Mutating a nanobody against a Bacteroidota nucleotidyltransferase domain-containing protein

The starting design is a 118-residue nanobody (VHH) that sits against helices and strands of its target, a nucleotidyltransferase domain-containing protein from Bacteroidota. All structures and outcomes here are computed, not measured.

Target sequence: MENTLNSLISSLKLLSNNKCYLFGSIIDENRNLKNDIDILILYKNENEPKIIREKLDQILILFPIHIIFLTYEEEDELNFIQRVNAVLI

Starting nanobody: QVQLVESGGGLVRPGGSLRLSCAASGSSLGMRINGWYRQAPGKQRELVARILPKGRTTYADSVKGRFTISRDNAKNAVYLQMNSLKPEDTAVYYCNARDADRGFEEYWGQGTQVTVSS

Predicted complex (target, then binder):
Amino acid sequence: MENTLNSLISSLKLLSNNKCYLFGSIIDENRNLKNDIDILILYKNENEPKIIREKLDQILILFPIHIIFLTYEEEDELNFIQRVNAVLI
Amino acid sequence: QVQLVESGGGLVRPGGSLRLSCAASGSSLGMRINGWYRQAPGKQRELVARILPKGRTTYADSVKGRFTISRDNAKNAVYLQMNSLKPEDTAVYYCNARDADRGFEEYWGQGTQVTVSS
């Protein structure tokens, strides 16, 4: 788990045009290895979610990762980051 | 569980108008990001219009000024008014909803065909 999470974080940091956040049980004090890793990725161009999923494909196969994609405008209106206490990567 | 059903598609001449409707059941569309997408044969599905829970809208450049997305929360429906239709608007149009709550579940209708031809 810890090595897999570190590999994911390193991969997400290579997405220089996107802000990426962790949320859900992974940021809880009582982490559970059986739970999904929940990630929010902010994007601008509608082709980005497909490209990003393809870049992460090898990691997504190995571990249950739930990715939510929001545009910056969508997040500005929804305020999802605050509502779930998401943590910037 | 949310079900989306599109209607209002059909054959129309260039310059004509159509109004697409998307009826939702299961829960309210007003708490969701709603969109219309289209897919022409041999092409990738593309965003046409999006409406956010507070009413902000965005449009693809190719439809700006001709298409208008709207939502009627009382009827739990989303609409796409399509004016000044062109042959290049020919496609299957899909209604989409994304839950703006914790799960961000995404729902799609089965699509409605729009054909613009003389």

Numbering runs sequentially along each chain, not by an antibody scheme. Residues belong to the nanobody unless marked as the target's.

In CDR3, Phe104 rests on a hydrophobic patch formed by target Ile68, Leu70, Leu78 and Phe80. Ile33, Pro53 and Ala100 also gather around target Leu78. Arginines meet the acidic surface nearby: Arg50 pairs with target Glu46 and Glu74, Arg56 with target Asp76, and Arg98 with target Glu74. Each mutant is made from and compared with the reference, the best design so far, initially this one.

1. Is Arg56 to Lys with Asp101 to Leu affinity-enhancing, affinity-reducing or neutral? Prediction: Affinity-reducing. In the reference, Arg56 in CDR2 forms a salt bridge with target Asp76, and Asp101 in CDR3 grazes target Arg83. The mutant cannot be placed reliably, so its contacts are unknown. Shortening one charged side chain and removing the other's charge may weaken the electrostatic match.

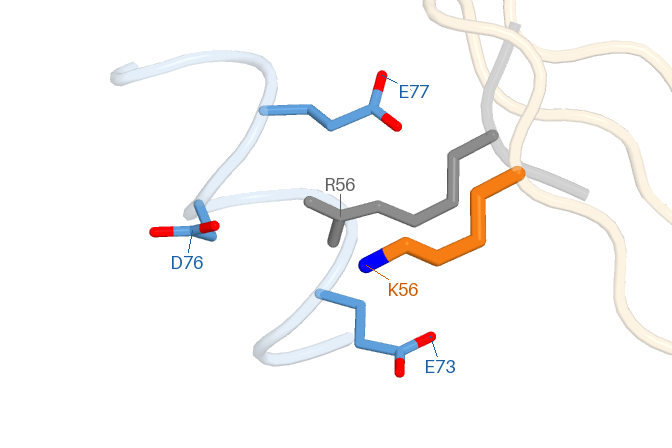
Arg56 to Lys near target Glu73, Asp76 and Glu77, with the old side chain gray, the new one orange and target residues blue. The close-ups each come from a single predicted structure, whose polar contacts are dashed; the description keeps to bonds found in a majority of the models.

2. Should I expect Asp101 to Tyr and Phe104 to Lys to leave binding intact, or change it? Prediction: Change it, for the worse. Asp101 only brushes target Arg83, whereas Phe104 covers the hydrophobic patch. No dependable pose emerges, but a charged lysine is plausibly a poor partner for that nonpolar surface.

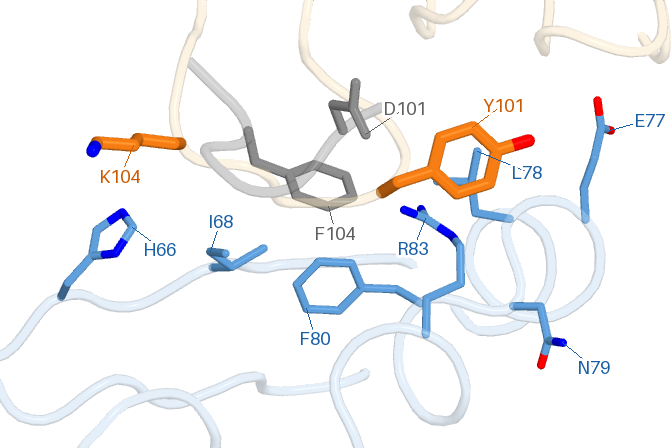
Phe104 to Lys and Asp101 to Tyr, overlaid on the reference pose, near target Ile68, Leu78, Phe80 and Arg83.

3. True or false: Ala100 to Pro with Gly103 to Leu would boost affinity? Prediction: True, affinity rises greatly, and this mutant becomes the reference. Gly103 hardly reaches target His66 and Ile68, while leucine packs against them and target Phe80. Pro100 keeps alanine's contact with target Leu78 and its backbone hydrogen bond to target Arg83. Added hydrophobic burial is a likely reason, though proline may also stiffen CDR3, and neither mutation is tested alone.

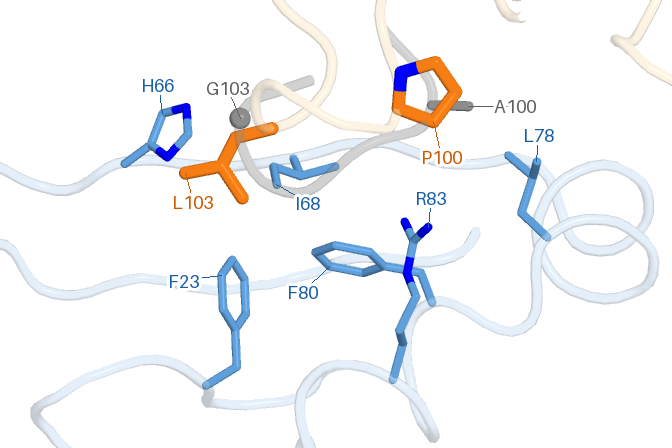
Gly103 to Leu and Ala100 to Pro beside target His66, Ile68, Leu78, Phe80 and Arg83.

4. If I introduce Lys54 to Tyr and Arg98 to His, what happens to binding? Prediction: It decreases sharply. Lys54 in CDR2 lies against target Glu77 and hydrogen-bonds to it through the backbone. Arg98 bridges to target Glu74 and bonds to the backbone of target Phe69. The mutant's placement is uncertain, but a shorter, mostly neutral histidine would probably struggle to replace arginine.

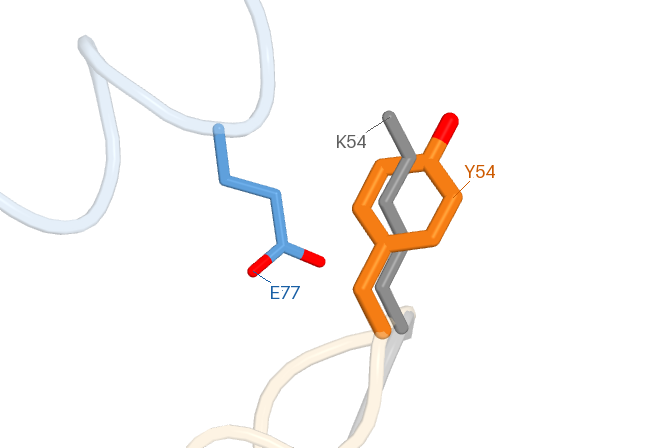
Lys54 to Tyr, overlaid on the reference pose, beside target Glu77.

5. Does Leu103 to Phe with Phe104 to Gly enhance affinity, reduce it or do neither? Prediction: It reduces affinity greatly. The original CDR3 pair covers the hydrophobic patch and neighboring target His66. The new contacts are unresolved, but glycine has no side chain to offer, and a ring one position earlier seems unable to compensate.

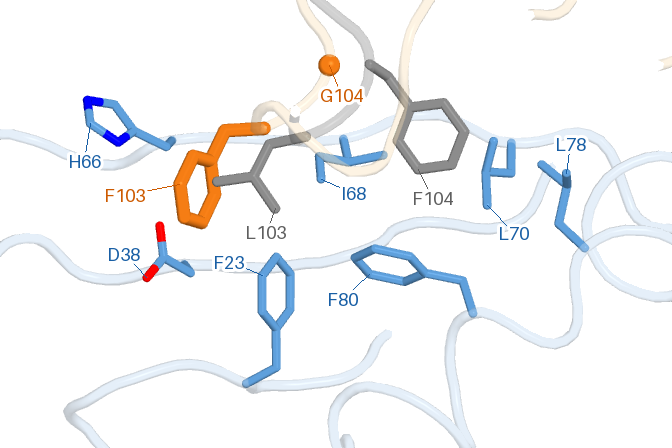
Phe104 to Gly and Leu103 to Phe near target His66, Ile68, Leu70, Leu78 and Phe80.

6. Would Leu103 to Gly and Phe104 to Leu preserve binding, or change it? Prediction: Change it, much for the worse. This removes the side chain lying on target His66, Ile68 and Phe80 and shrinks its aromatic neighbor. Lost hydrophobic coverage is a reasonable inference, although there is no trustworthy pose to confirm it.

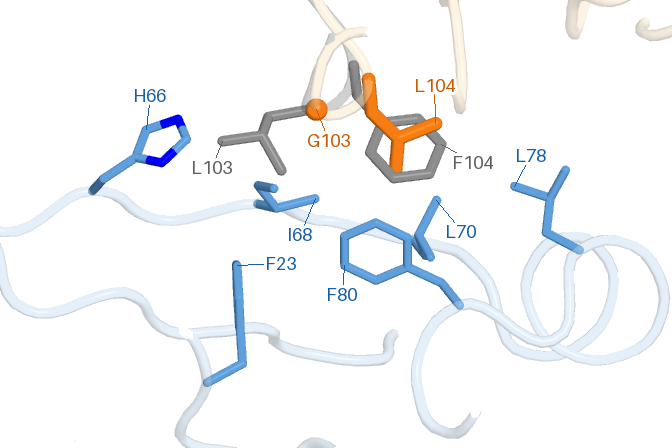
Phe104 to Leu and Leu103 to Gly near target His66, Ile68, Leu70, Leu78 and Phe80.

7. True or false: Lys54 to Arg, Thr58 to Lys, Leu103 to Gly and Phe104 to Leu together would raise affinity? Prediction: False; affinity falls steeply. In the reference's CDR2, Lys54 contacts target Glu77 and Thr58 skims target Glu73. Extra positive charge might suit those acids, but apparently cannot rescue the same trimmed CDR3 as in mutant 6. No convincing pose is found.

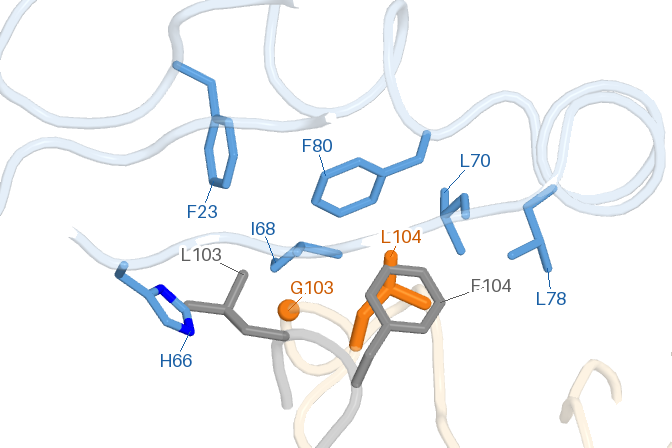
Phe104 to Leu and Leu103 to Gly with target Phe23, Ile68, Leu70, Leu78 and Phe80.

8. What happens to binding with Ile33 to Thr and Arg56 to Pro? Prediction: It drops a long way. Ile33 in CDR1 leans on target Glu74 and Leu78, and Arg56 pairs with target Asp76. Threonine offers less nonpolar surface, while proline removes the charge and may distort CDR2. With the mutant's position unsettled, either could be responsible.

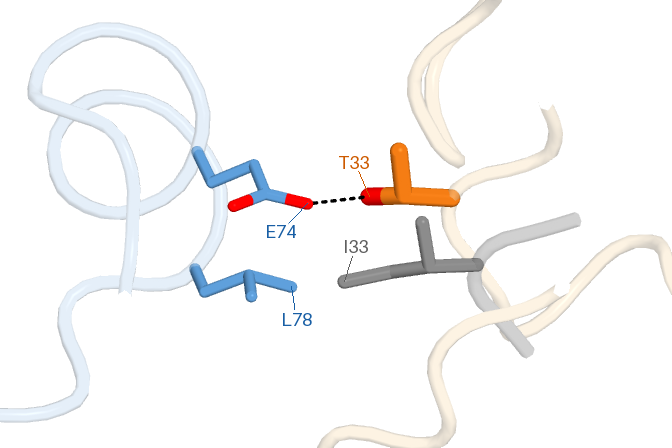
Ile33 to Thr beside target Glu74 and Leu78.

9. Is the combination of Leu52 to Lys, Arg98 to Glu, Pro100 to Val and Leu103 to Ile affinity-enhancing, affinity-reducing or neutral? Prediction: Strongly affinity-reducing. Leu52 in CDR2 rests on target Glu74 and Glu77, Arg98 pairs with target Glu74, and Pro100 and Leu103 touch the hydrophobic patch. Glu98 could repel arginine's former partner, but simultaneous mutations and an unreliable pose leave the cause open.

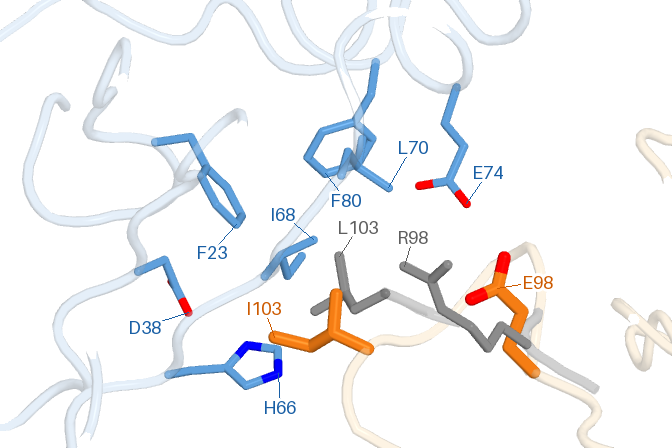
Leu103 to Ile and Arg98 to Glu, overlaid on the reference pose, near target His66, Ile68, Glu74 and Phe80.

10. Should I expect Lys54 to Phe and Phe104 to Leu to alter binding, or leave it intact? Prediction: Alter it, greatly for the worse. A positive charge disappears beside target Glu77, and an aromatic ring disappears from the hydrophobic patch. Both losses may matter, though the new arrangement cannot be modelled with confidence.

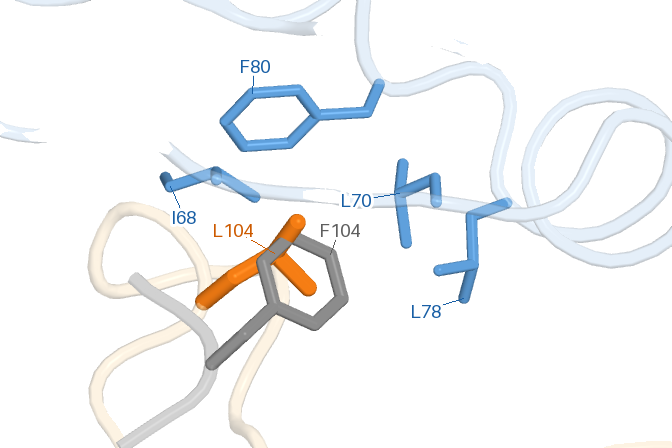
Phe104 to Leu among target Ile68, Leu70, Leu78 and Phe80.

11. True or false: Met31 to Gly with Arg32 to Phe would boost affinity? Prediction: True, affinity goes up, and both mutations join the reference. Neither CDR1 position makes a lasting target contact before or after, and Arg98 loses its hydrogen bond to the backbone of target Phe69. The contacts do not explain the gain; an indirect effect on loop shape is possible.

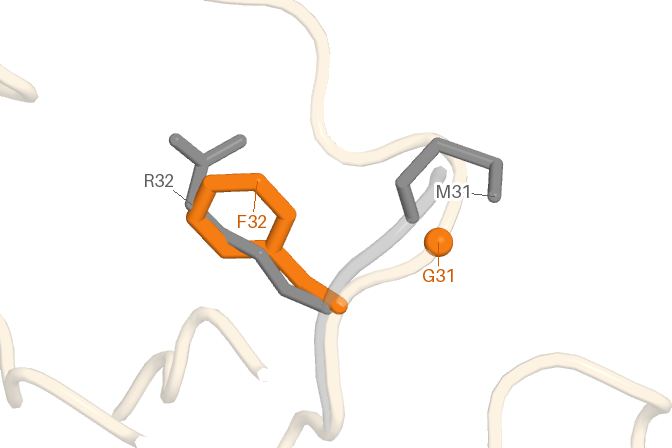
Met31 to Gly and Arg32 to Phe, with no target residue near enough to draw.

12. If I introduce Pro53 to Val, Lys54 to Glu, Pro100 to Ser and Leu103 to Phe, what happens to binding? Prediction: It decreases greatly. Each position keeps its contacts. Val53 and Ser100 add backbone hydrogen bonds to target Glu77 and Arg83 respectively, Phe103 reaches target Phe23, and Arg98 regains its bond to target Phe69. However, Ile33 leaves target Leu78, and framework Gln44 loses a contact the reference makes with target Lys50. Those losses, repulsion between Glu54 and target Glu77, or looser loops without the prolines may outweigh the additions.

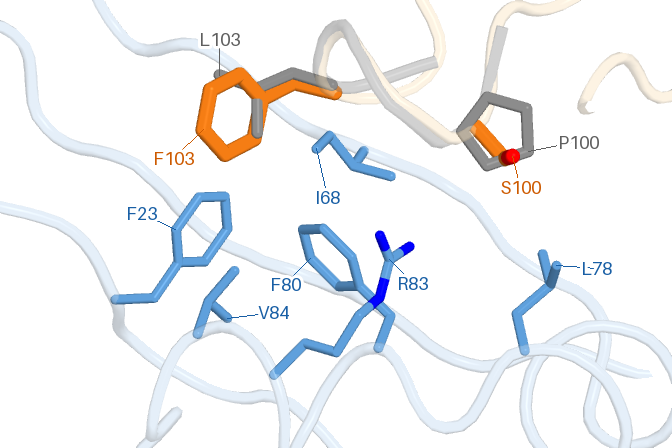
Leu103 to Phe and Pro100 to Ser near target Phe23, Ile68, Leu78, Phe80 and Arg83.

13. Taken together, do Lys54 to Ala, Arg56 to Tyr, Leu103 to Ile and Phe104 to Trp enhance affinity, reduce it or do neither? Prediction: They reduce it markedly. Lys54 contacts target Glu77, while Arg56 now only grazes target Glu73, Asp76 and Glu77. Both charges are removed, and branched isoleucine and bulky tryptophan may fit the hydrophobic patch poorly. Without a reliable pose, this remains conjecture.

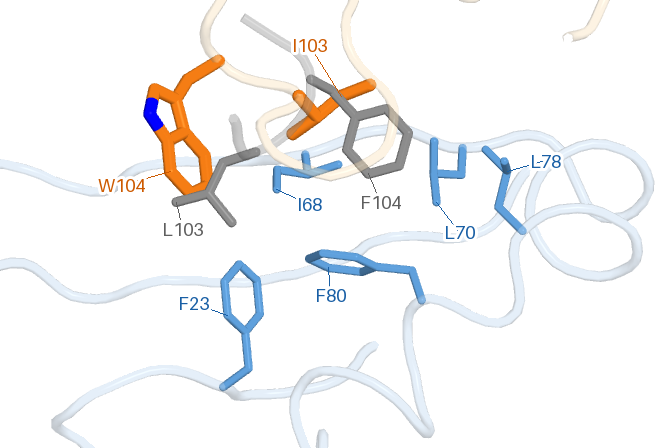
Phe104 to Trp and Leu103 to Ile, overlaid on the reference pose, near target Ile68, Leu70, Leu78 and Phe80.

14. Would Leu52 to Tyr, Pro53 to Met, Leu103 to Ile and Phe104 to Val leave binding intact, or change it? Prediction: Change it, much for the worse. In the reference, Leu52 meets target Glu74 and Glu77, Pro53 meets target Leu78, and the CDR3 pair covers the patch. The replacements are largely hydrophobic yet yield no clear pose, suggesting that shape matters too.

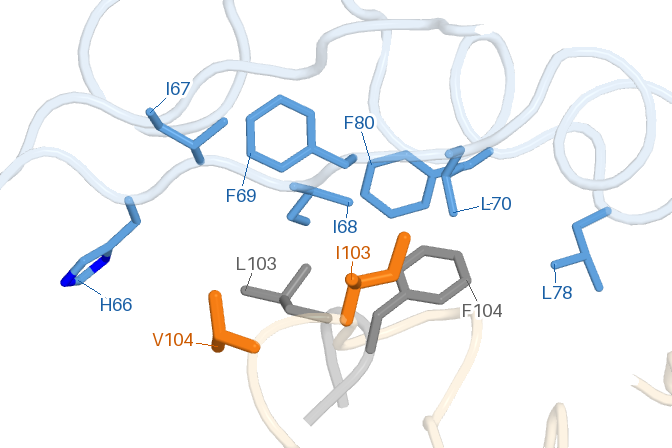
Leu103 to Ile and Phe104 to Val, overlaid on the reference pose, near target Ile68, Leu70, Leu78 and Phe80.

15. True or false: Leu29 to Ile, Asn34 to Leu, Thr58 to Arg and Glu105 to Arg together would raise affinity? Prediction: True, affinity rises, making this mutant the reference. Thr58 has no persistent contact, but Arg58 forms a salt bridge with target Glu46, hydrogen-bonds to the backbone of target Lys44 and lies against target Thr71. Arg98 also recovers its bond to target Phe69. Positions 29 and 34 in CDR1 and 105 in CDR3 have no consistent contact before or after. Arg58's reach and charge offer the simplest explanation, though the others may help indirectly.

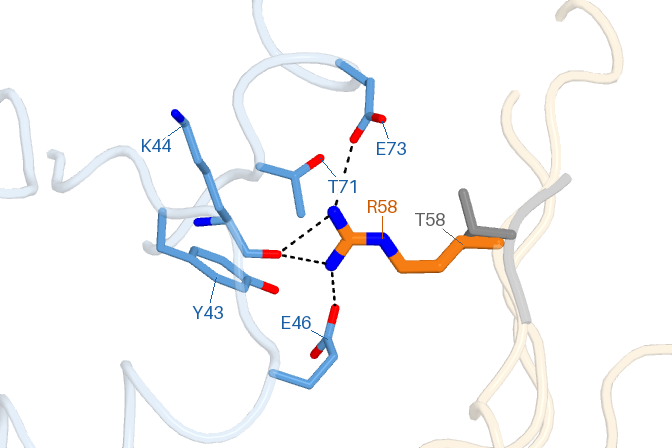
Thr58 to Arg near target Tyr43, Lys44, Glu46, Thr71 and Glu73.

16. What happens to binding with Arg58 to Lys and Phe104 to Leu? Prediction: It falls sharply. Lys58 keeps the salt bridge to target Glu46 but loses target Lys44 and Thr71. Leu104 still touches target Ile68, Leu70 and Phe80 but misses target Leu78. Preserving charge and hydrophobicity appears insufficient with smaller side chains, though each mutation's share is unknown.

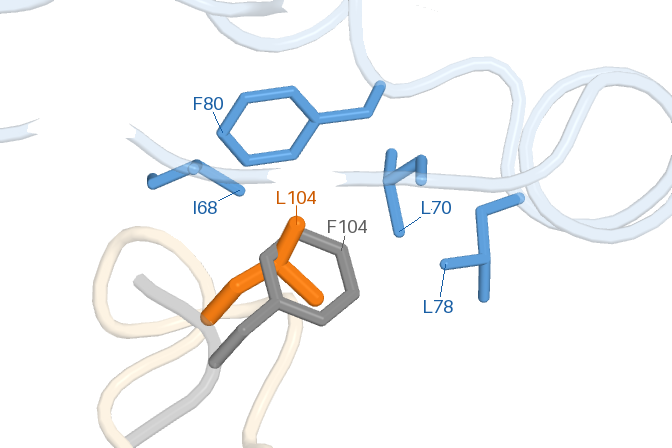
Phe104 to Leu beside target Ile68, Leu70, Leu78 and Phe80.

The best design overall is mutant 15, predicted to bind far better than the start. It carries Leu29 to Ile, Met31 to Gly, Arg32 to Phe, Asn34 to Leu, Thr58 to Arg, Ala100 to Pro, Gly103 to Leu and Glu105 to Arg.

Final nanobody: QVQLVESGGGLVRPGGSLRLSCAASGSSIGGFILGWYRQAPGKQRELVARILPKGRTRYADSVKGRFTISRDNAKNAVYLQMNSLKPEDTAVYYCNARDPDRLFREYWGQGTQVTVSS

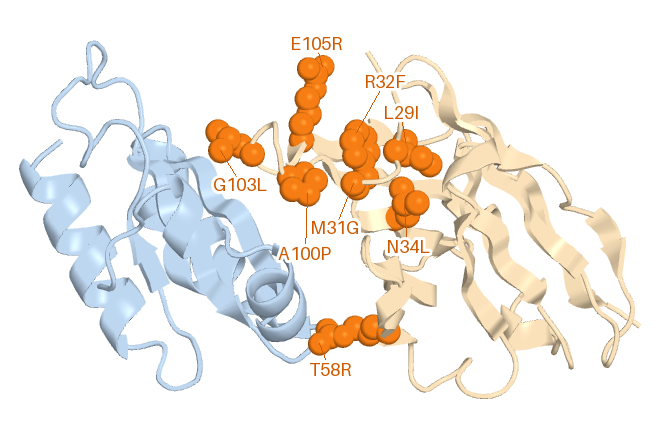
The whole final complex, with the target pale blue, the nanobody pale orange and side chains that differ from the start as orange spheres.

What does this target want from a binder? The predictions favor closely fitted hydrophobic side chains: Phe104 across target Ile68, Leu70, Leu78 and Phe80, Leu103 against target His66 and Phe80, and Ile33, Pro53 and Pro100 around target Leu78.

Beside that patch, they favor long, positive side chains facing the acids. In the final model, Arg50 and Arg58 pair with target Glu46, Arg50 and Arg98 with target Glu74, and Arg56 with target Glu73, while Leu52 and Lys54 rest on target Glu77. Asp101 and Gln44 complement target Arg83 and Lys50 respectively.

The predictions argue against replacing Phe104, Leu103, Lys54, Arg56 or Arg98. Every mutant that does so fares worse, even with similar chemistry, although none changes just one residue. They also caution against judging by contacts alone, since a design can gain contacts and still decline, or improve through CDR1 positions that make no steady contact with the target.